Researcher: The target is a CobQ/CobB/MinD/ParA nucleotide binding domain-containing protein from unclassified Betaproteobacteria, possibly just one domain of it. Its sequence is: MIVTLYSTKGGCGKTTLALCLAAYWSRRRSTVLVDADPQASLELCDKQVLPVPIVRDTSEDIGKTVARLAKDYERVVVDTAGFKRKKNLDALTQADFVLIPCKPSPFDVREAVAAVGLVREIAESKERRRRPIHHGIVLTMAQRTAITAQIRQDLIATEMPILSAQIGQRVAFVETPLAGLPEEDSVAFLEVRLLAKEIRRRANG

The starting binder is a 113-residue nanobody: QVQLQESGGGLVQPGGSLRLSCAASGTTRPLAVLGWYRQAPGKERELVASIFLGGPTEYAESVEGRFTISRDNVKNTLYLQMNSLKPEDTAMYYCRDIETKSWGQGTQVTVSS

Structure prediction before any mutation:
């Protein structure tokens, strides 16, 4: 299963979330994380607390790399660059599921809707042979506020593929590169697990 | 400061049903994530089901399709509807406020053939 994280805007927690998902799946599944973001700080990760293979590929051939890795790994997590480029299109074309992180703000919602539009456009391309690309928006850095609830309702009302899972604004996620996954009995860990299970369920359906 | 009290445990035959309740007190804020855990004799405590304030639920594979977690935010009460009970479901059942790491005292469920 190939899961590609994509956003058009930085600072939405995409790279941290890619790392959490890869680390979570690696506990029971052969898993690799593909670092396609030239500005990603994944090289700073402590391999003892995050023993996930990381393959750096910022080339125009990333689609071939992802397809090759999918033959050897049960889970391939791809952390893309934050802008529209040919290599991002190739990574999206290979995806079984595209995860679109979105902070609960009007500007971030607009960018997430644009990202959904791009994924749907690629799904209609000759390269996908009009096969659907499963995709969803996950609210990140979410707080228990009326604004977050209103944004979720607005995305539902506009038929955007908003996931039921969401990722809170938590120190445990900031610490992940050096401290590893959140504690198994924490809210942060349960959020990651809920998200991982929802992605798998939607990618199969 | 959150206090949790379970009830609804008991003895039931295989294939039977029970509904567990957990009353939460000592807080005026809605609890973010609530869970039911169980501990069988000689085993570690395991998460059975969890529910987020926004509604998302998750179940252990061993209980999926048989158990239903729910919450009443007005009564500040967590529920576990347990159907098609099996001897393997025999355990002490605990509710937990996962954010504060607070535990209830537990309620015994015994499924006896």
């Amino acid at each position: 299963m190939i899961v590609t994280l994509y956003s058009t805007k930085g600072g939405c927690g995409k790279t941290t979330l890619a790392l959490c998902l890869a680390a979570y799946w690696s506990r029971r599944r052969s898993t690799v994380l593909v670092d396609a973001d030239p500005q990603a700080s994944l090289e700073l990760c402590d391999k003892q607390v995050l023993p996930v293979p990381i393959v750096r590929d910022t080339s125009e051939d990333i689609g071939k790399t992802v397809a090759r890795l999918a033959k050897d790994y049960e889970r391939v997590v791809v952390d893309t660059a934050g802008f529209k480029r040919k290599k991002n299109l190739d990574a999206l074309t290979q995806a079984d599921f595209v995860l679109i992180p979105c902070k609960p703000s009007p500007f971030d919602v607009r960018e997430a809707v644009a990202a959904v539009g791009l994924v749907r456009e690629i799904a209609e391309s000759k390269e996908r042979r009009r096969r659907p690309i499963h995709h969803g928006i996950v609210l990140t850095m979410a707080q228990r506020t009326a604004i977050t609830a209103q944004i979720r309702q607005d995305l539902i009302a506009t038929e955007m593929p908003i996931l039921s899972a969401q990722i809170g604004q938590r120190v445990a996620f900031v610490e992940t590169p050096l401290a590893g996954l959140p504690e198994e009995d924490s809210v942060a860990f349960l959020e990651v697990r809920l998200l991982a299970k929802e992605i798998r369920r939607r990618a199969n359906g | 400061q959150v206090q949790l009290q379970e009830s609804g445990g008991g003895l039931v035959q295989p294939g039977g049903s029970l509904r567990l309740s957990c009353a939460a007190s000592g807080t005026t804020r809605p609890l973010a994530v609530l869970g039911w855990y169980r501990q069988a004799p000689g085993k570690e405590r395991e998460l059975v089901a969890s529910i987020f304030l926004g509604g998302p639920t998750e179940y252990a594979e061993s209980v999926e399709g048989r158990f239903t977690i729910s919450r009443d935010n007005v009564k500040n009460t967590l529920y576990l509807q347990m159907n098609s009970l099996k001897p393997e479901d025999t355990a002490m059942y605990y509710c937990r406020d996962i954010e504060t790491k607070s535990w209830g005292q537990g309620t015994q469920v015994t499924v006896s053939s």

Which site are we looking at?

Modeller: It comprises the target's helical residues Val187, Leu190, Glu191, Arg193, Leu194 and Lys197, and its loop residues Arg144, Ser164, Glu184, Asp185 and Ser186. Numbering runs sequentially along each chain, with no antibody scheme. All structures and outcomes here are computed, not measured. The starting design, which has no reliable placement on the target, is the initial incumbent, meaning the best design so far.

Researcher: How does binding shift, if at all, with V33A in CDR1?

Modeller: It is predicted to shift downward, so the starting design stays. Alanine removes two methyl groups from the binder's Val33, leaving less hydrophobic surface. Neither version settles convincingly on the target, so contacts cannot explain the decline.

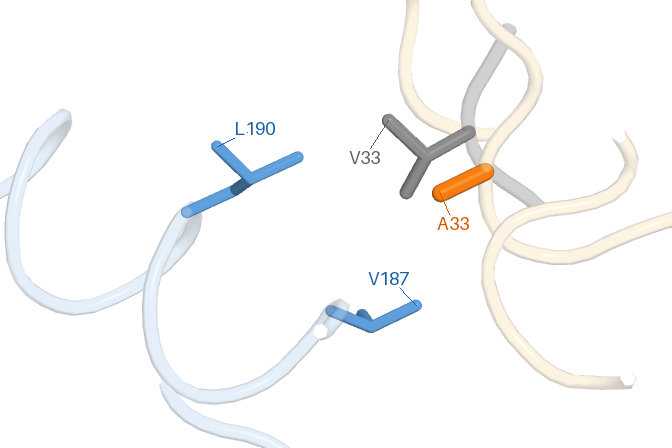
V33A near the target's Val187 and Leu190, with the old side chain in gray, the new one in orange and target residues in blue. These views use one predicted model apiece and draw its polar contacts as dashes; the text counts only contacts that most of the models share.

Researcher: Is the L31F variant, also in CDR1, worse at binding than the incumbent?

Modeller: No, it is predicted to be better, and it becomes the incumbent. The binder now has a credible placement, although Phe31 itself only grazes the target's Arg144. That seems too little to account for the gain, so the ring may help by shaping its loop.

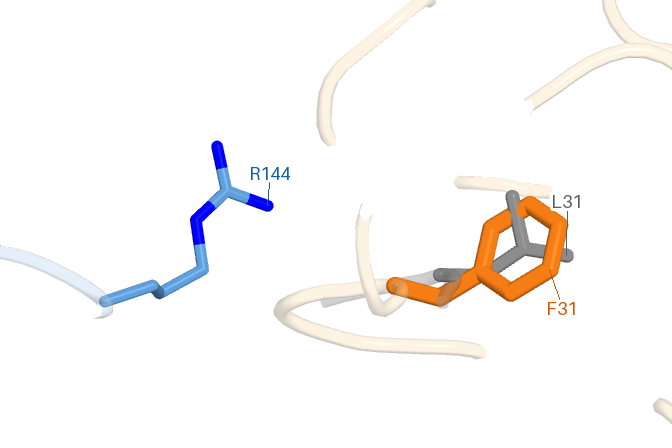
L31F beside the target's Arg144.

Researcher: Should I expect E58Y in CDR2 to boost binding?

Modeller: No, expect a steep decline, and Glu58 stays. That glutamate rests against the target's Arg193 and Leu194 and forms salt bridges with Arg193 and Lys197. Tyrosine is bulky and neutral, and with it the model no longer places the binder reliably. The charge pairing probably helps anchor the complex.

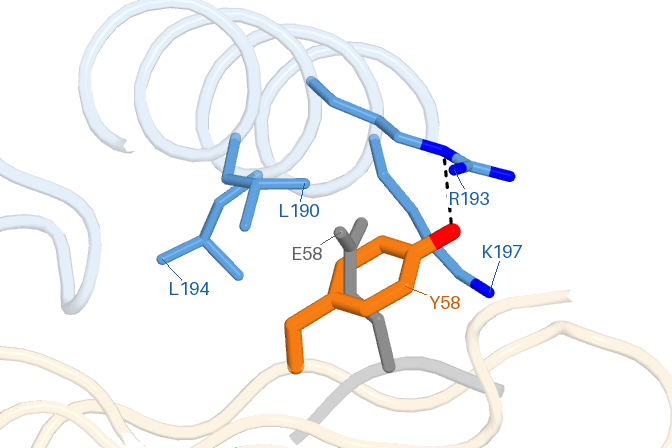
E58Y with the target's Leu190, Arg193, Leu194 and Lys197.

Researcher: Is P30I in CDR1 worth synthesizing if my goal is tighter binding?

Modeller: No, it is predicted to bind far worse, so Pro30 is kept. The proline's backbone hydrogen-bonds to the target's Arg144, whereas the isoleucine design has no dependable docking position. Proline's ring restricts the backbone, which may hold the loop in shape for that bond.

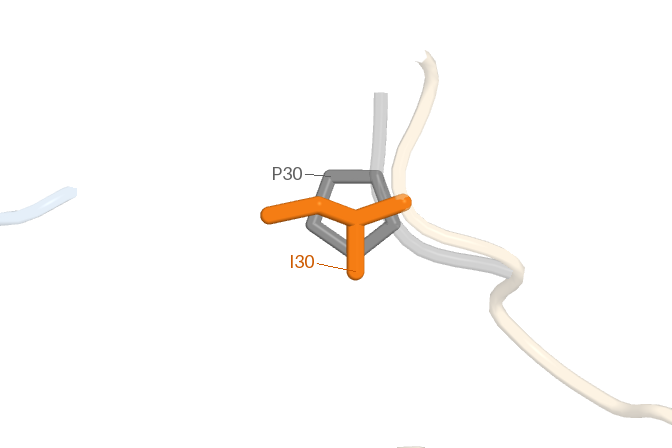
P30I, with no target residue near enough to be drawn.

Researcher: Which way does binding move with E58D?

Modeller: Upward, in the prediction, and E58D joins L31F in the incumbent. Aspartate keeps both salt bridges, while its packing moves from the target's Arg193 and Leu194 to Lys197. The binder's Tyr59 also gains a backbone hydrogen bond to Lys197. The shorter acid may let this stretch nestle closer while preserving the charge that tyrosine lacks.

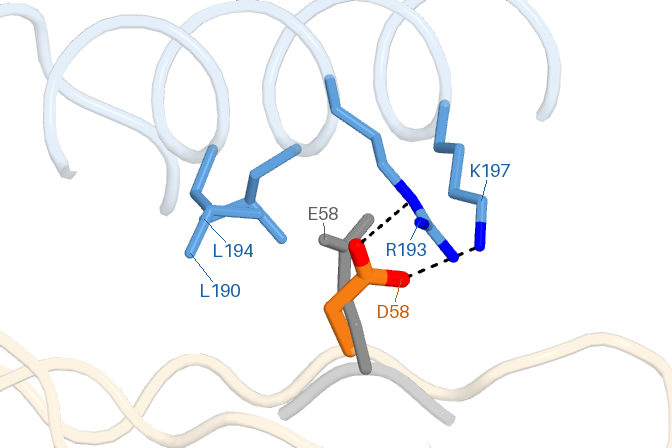
E58D with the target's Leu190, Arg193, Leu194 and Lys197.

Researcher: Does L53N in CDR2 bind worse than the incumbent?

Modeller: No, the model favors it, and it is carried forward. The binder's Leu53 lies against the target's Arg144, while asparagine only brushes it. Reduced contact does not explain a gain, though a small polar residue may suit this charged neighborhood better than a hydrophobic one.

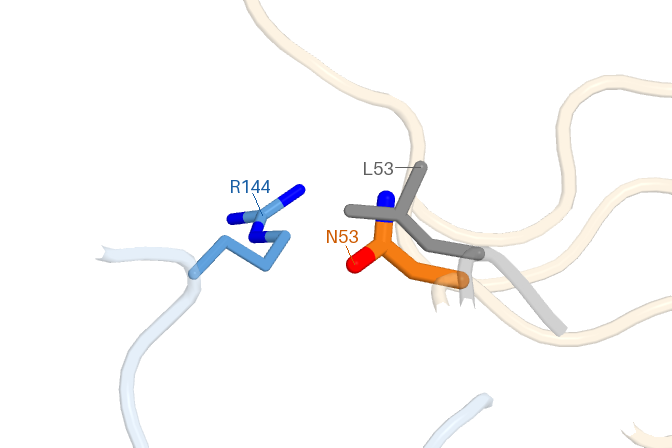
L53N beside the target's Arg144.

Researcher: Is a boost likely from F52W in CDR2?

Modeller: No, a decline is expected, and Phe52 stays. Its ring sits on the target's Leu190, Glu191 and Leu194. Tryptophan keeps these and reaches Val187 too, but the binder's Ile98 loses contact with the target's Ser186. The larger ring may nudge the rest of the interface out of position.

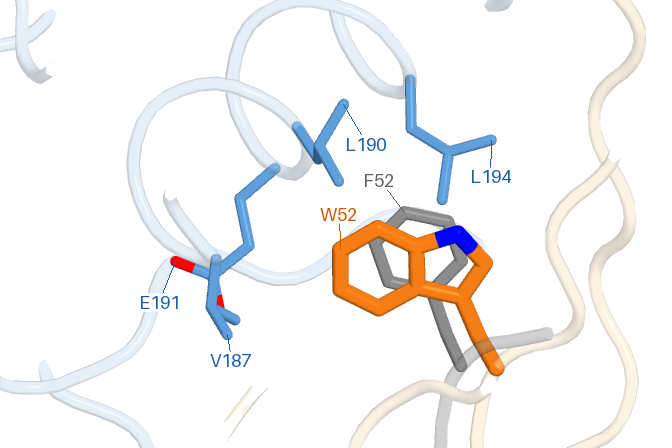
F52W against the target's Val187, Leu190, Glu191 and Leu194.

Researcher: Would A32E in CDR1 be worth making for tighter binding?

Modeller: No, it probably binds worse according to the model, so Ala32 remains. Alanine tucks against the target's Val187. Glutamate gives that up, leans on Arg144 and forms a salt bridge with Arg170, but also comes close to the negative Glu191. The binder's Asp58 gains packing on the target's Arg193, and Tyr59 a backbone hydrogen bond to it. Repulsion and the lost hydrophobic contact may outweigh these additions.

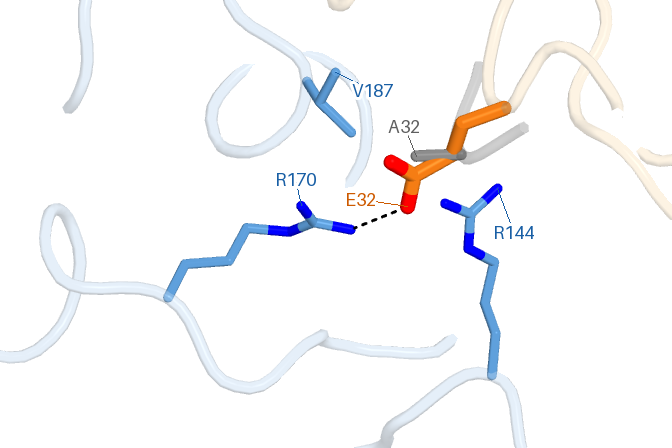
A32E with the target's Arg144, Arg170 and Val187.

Researcher: What happens to binding with P56L in CDR2?

Modeller: Predicted binding falls sharply, and the incumbent stands. The binder's Pro56 touches the target's Ser164, and leucine keeps that contact while adding Leu194. The contacts do not explain the fall, but proline's rigidity may matter to the shape of CDR2.

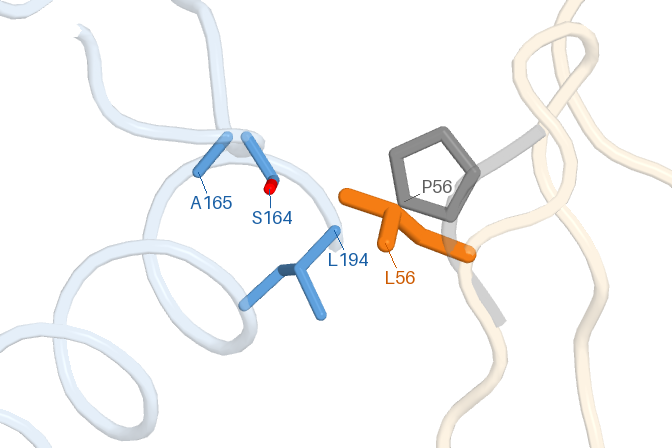
P56L near the target's Ser164, Ala165 and Leu194.

Researcher: Is T57V, next door, a worse binder than the incumbent?

Modeller: No, it is predicted to be about equivalent, so Thr57 is retained. Both residues merely skim the target's Leu194. Valine has nearly threonine's shape, with a methyl replacing the hydroxyl, which suggests the hydroxyl contributes little.

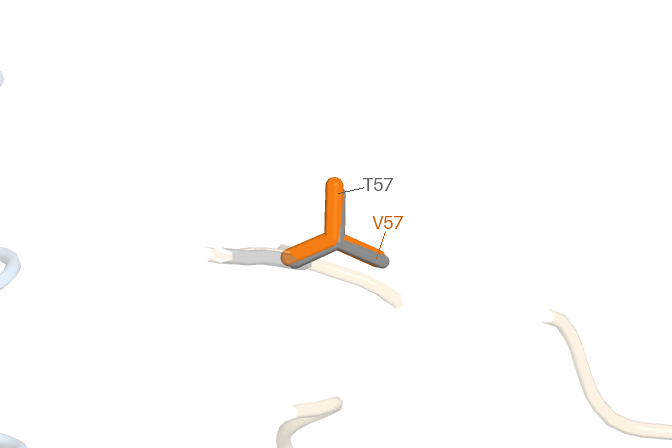
T57V, with no target residue within drawing range.

Researcher: Should I expect T57W to improve binding?

Modeller: No, expect a large drop, and Thr57 stays. Despite its size, tryptophan makes only the same marginal contact with the target's Leu194, so the cause may lie within the binder. Threonine and valine both branch at the beta carbon, which favors an extended backbone, and tryptophan does not.

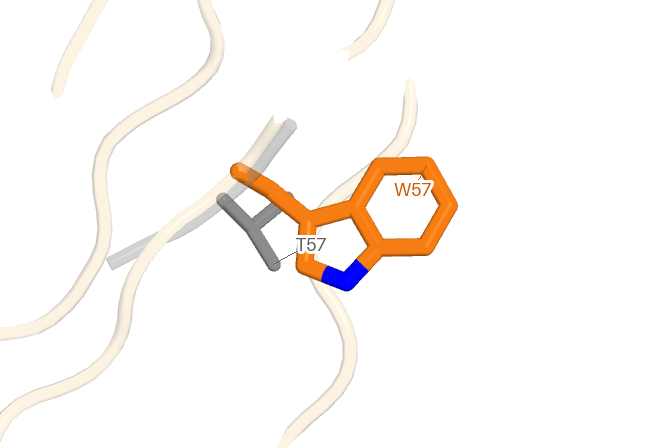
T57W, shown without target residues because none is close enough.

Researcher: If I want tighter binding, is F52L worth synthesizing?

Modeller: No, its predicted binding is much poorer, and Phe52 is kept. Leucine still meets the target's Glu191 and Leu194 but loses Leu190, and the binder's Pro56 comes away from the target's Ser164. With leucine apparently too small and tryptophan too large, phenylalanine seems the best fit of the three for this helix face.

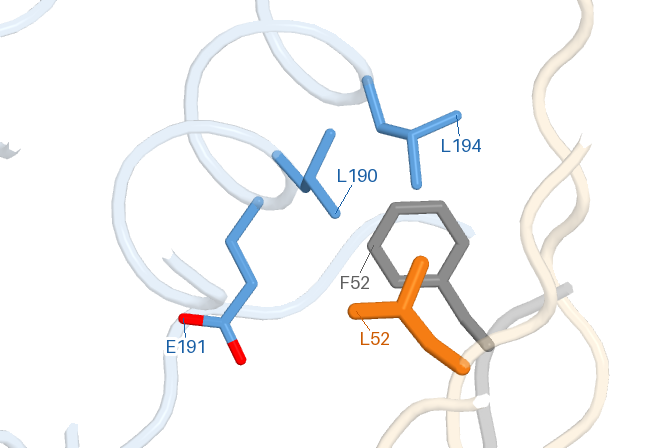
F52L against the target's Leu190, Glu191 and Leu194.

Researcher: Does binding shift with T57N?

Modeller: It shifts far downward in the model, leaving the incumbent unchanged. Asparagine grazes the target's Leu194 just as threonine does, yet the target's Arg144 loses both its hydrogen bond to the binder's Pro30 backbone and its salt bridge with Glu99 in CDR3. Asparagine also lacks beta branching, so a change in backbone preference might be disturbing how the whole binder sits.

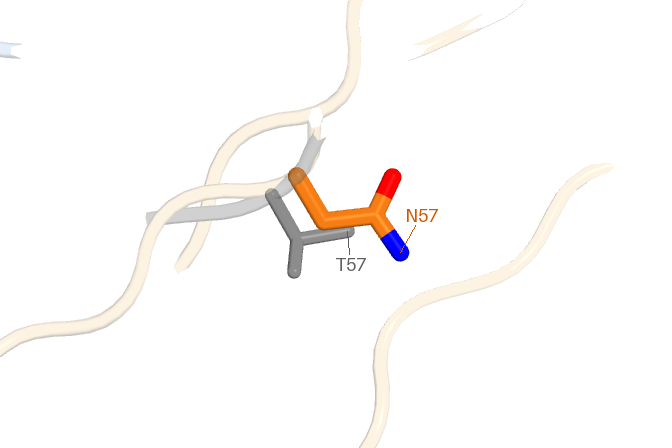
T57N, with no target residue close enough to appear.

Researcher: Is I98L in CDR3 worse at binding than the incumbent?

Modeller: Yes, it is predicted to be far worse, so Ile98 stays. Isoleucine contacts the target's Ser186, Val187 and Leu190, while leucine keeps only Leu190. The two are isomers, so the loss probably reflects shape, with leucine's branch fitting poorly where the target's loop meets its helix.

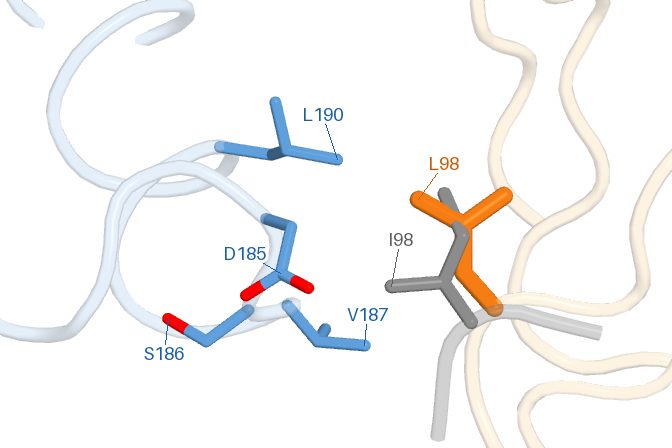
I98L with the target's Asp185, Ser186, Val187 and Leu190.

Researcher: Can I expect a boost from I98S?

Modeller: Yes, a boost is predicted, and this design becomes the incumbent. Serine gives up the target's Ser186 and Leu190, keeps Val187, and hydrogen-bonds to the backbone of Asp185. Elsewhere on the binder, Val33 now meets the target's Leu190, framework residue Leu47 moves from Leu190 to Arg193, and Tyr59 gains a backbone hydrogen bond to Arg193. A small side chain with a hydroxyl may let the binder reseat itself in a way neither isoleucine nor leucine allows.

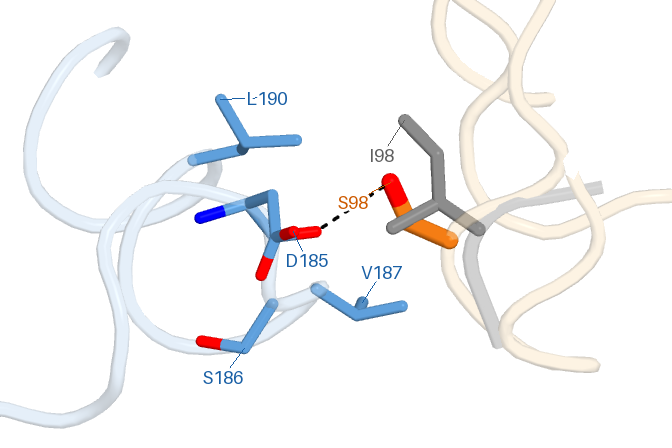
I98S with the target's Asp185, Ser186, Val187 and Leu190.

Researcher: Is R96N in CDR3 worth making for tighter binding?

Modeller: Probably not; predicted binding looks about unchanged, and Arg96 is retained. Arginine lies against the target's Asp185 and forms a salt bridge with it, whereas asparagine hardly reaches it. The contacts do not show why that costs so little, though a salt bridge can gain about as much as its charges lose by shedding water.

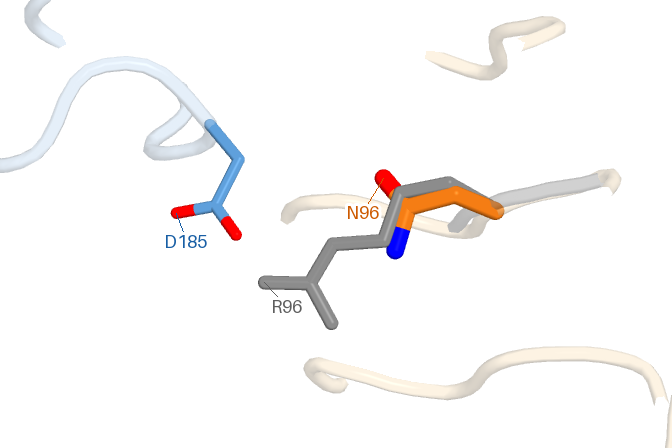
R96N beside the target's Asp185.

Researcher: Which design is best overall?

Modeller: It is L31F/L53N/E58D/I98S, which is predicted to bind far better than the start and has a confidently modelled interface. Its sequence is: QVQLQESGGGLVQPGGSLRLSCAASGTTRPFAVLGWYRQAPGKERELVASIFNGGPTDYAESVEGRFTISRDNVKNTLYLQMNSLKPEDTAMYYCRDSETKSWGQGTQVTVSS

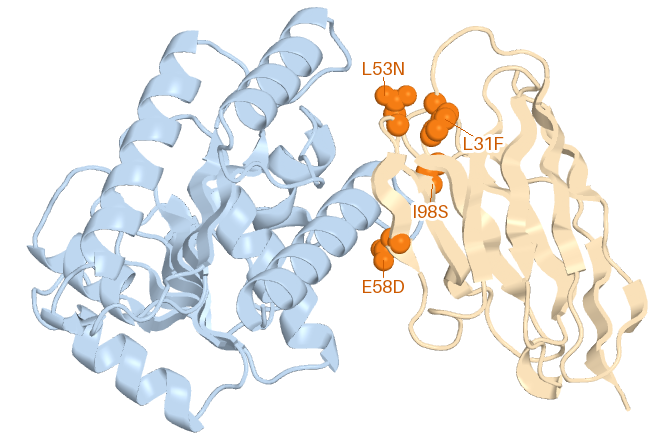
The whole final complex, with the target in pale blue, the binder in pale orange and the side chains that differ from the start as orange spheres.

Researcher: What does this target want from a binder?

Modeller: The predictions favor a closely fitted hydrophobic center with polar anchors around it. The binder's Phe52 covers the target's Leu190, Glu191 and Leu194, while the small Ala32 meets Val187, and Val33 meets Val187 and Leu190. The target's Arg193 and Lys197 favor a short acid at binder position 58, supported by the Tyr59 backbone and by Leu47 against Arg193.

At the target's Asp185, the predictions favor a small hydrogen-bonding residue, the binder's Ser98. Tyr37 and Arg96 also meet Asp185, although the arginine's salt bridge appears dispensable. The target's Arg144 is held by the binder's Pro30 backbone and Glu99. Phenylalanine at 31, asparagine at 53 and a beta-branched threonine or valine at 57 are favored despite little direct contact.

The modelling argues against replacing the binder's Pro30 or Pro56 with larger aliphatic residues, resizing Phe52, trimming Val33, or using tyrosine at 58 or leucine at 98. It also disfavors an acid at 32, near the target's Glu191. Added contacts alone are a poor guide here, and fit and loop shape appear to matter more.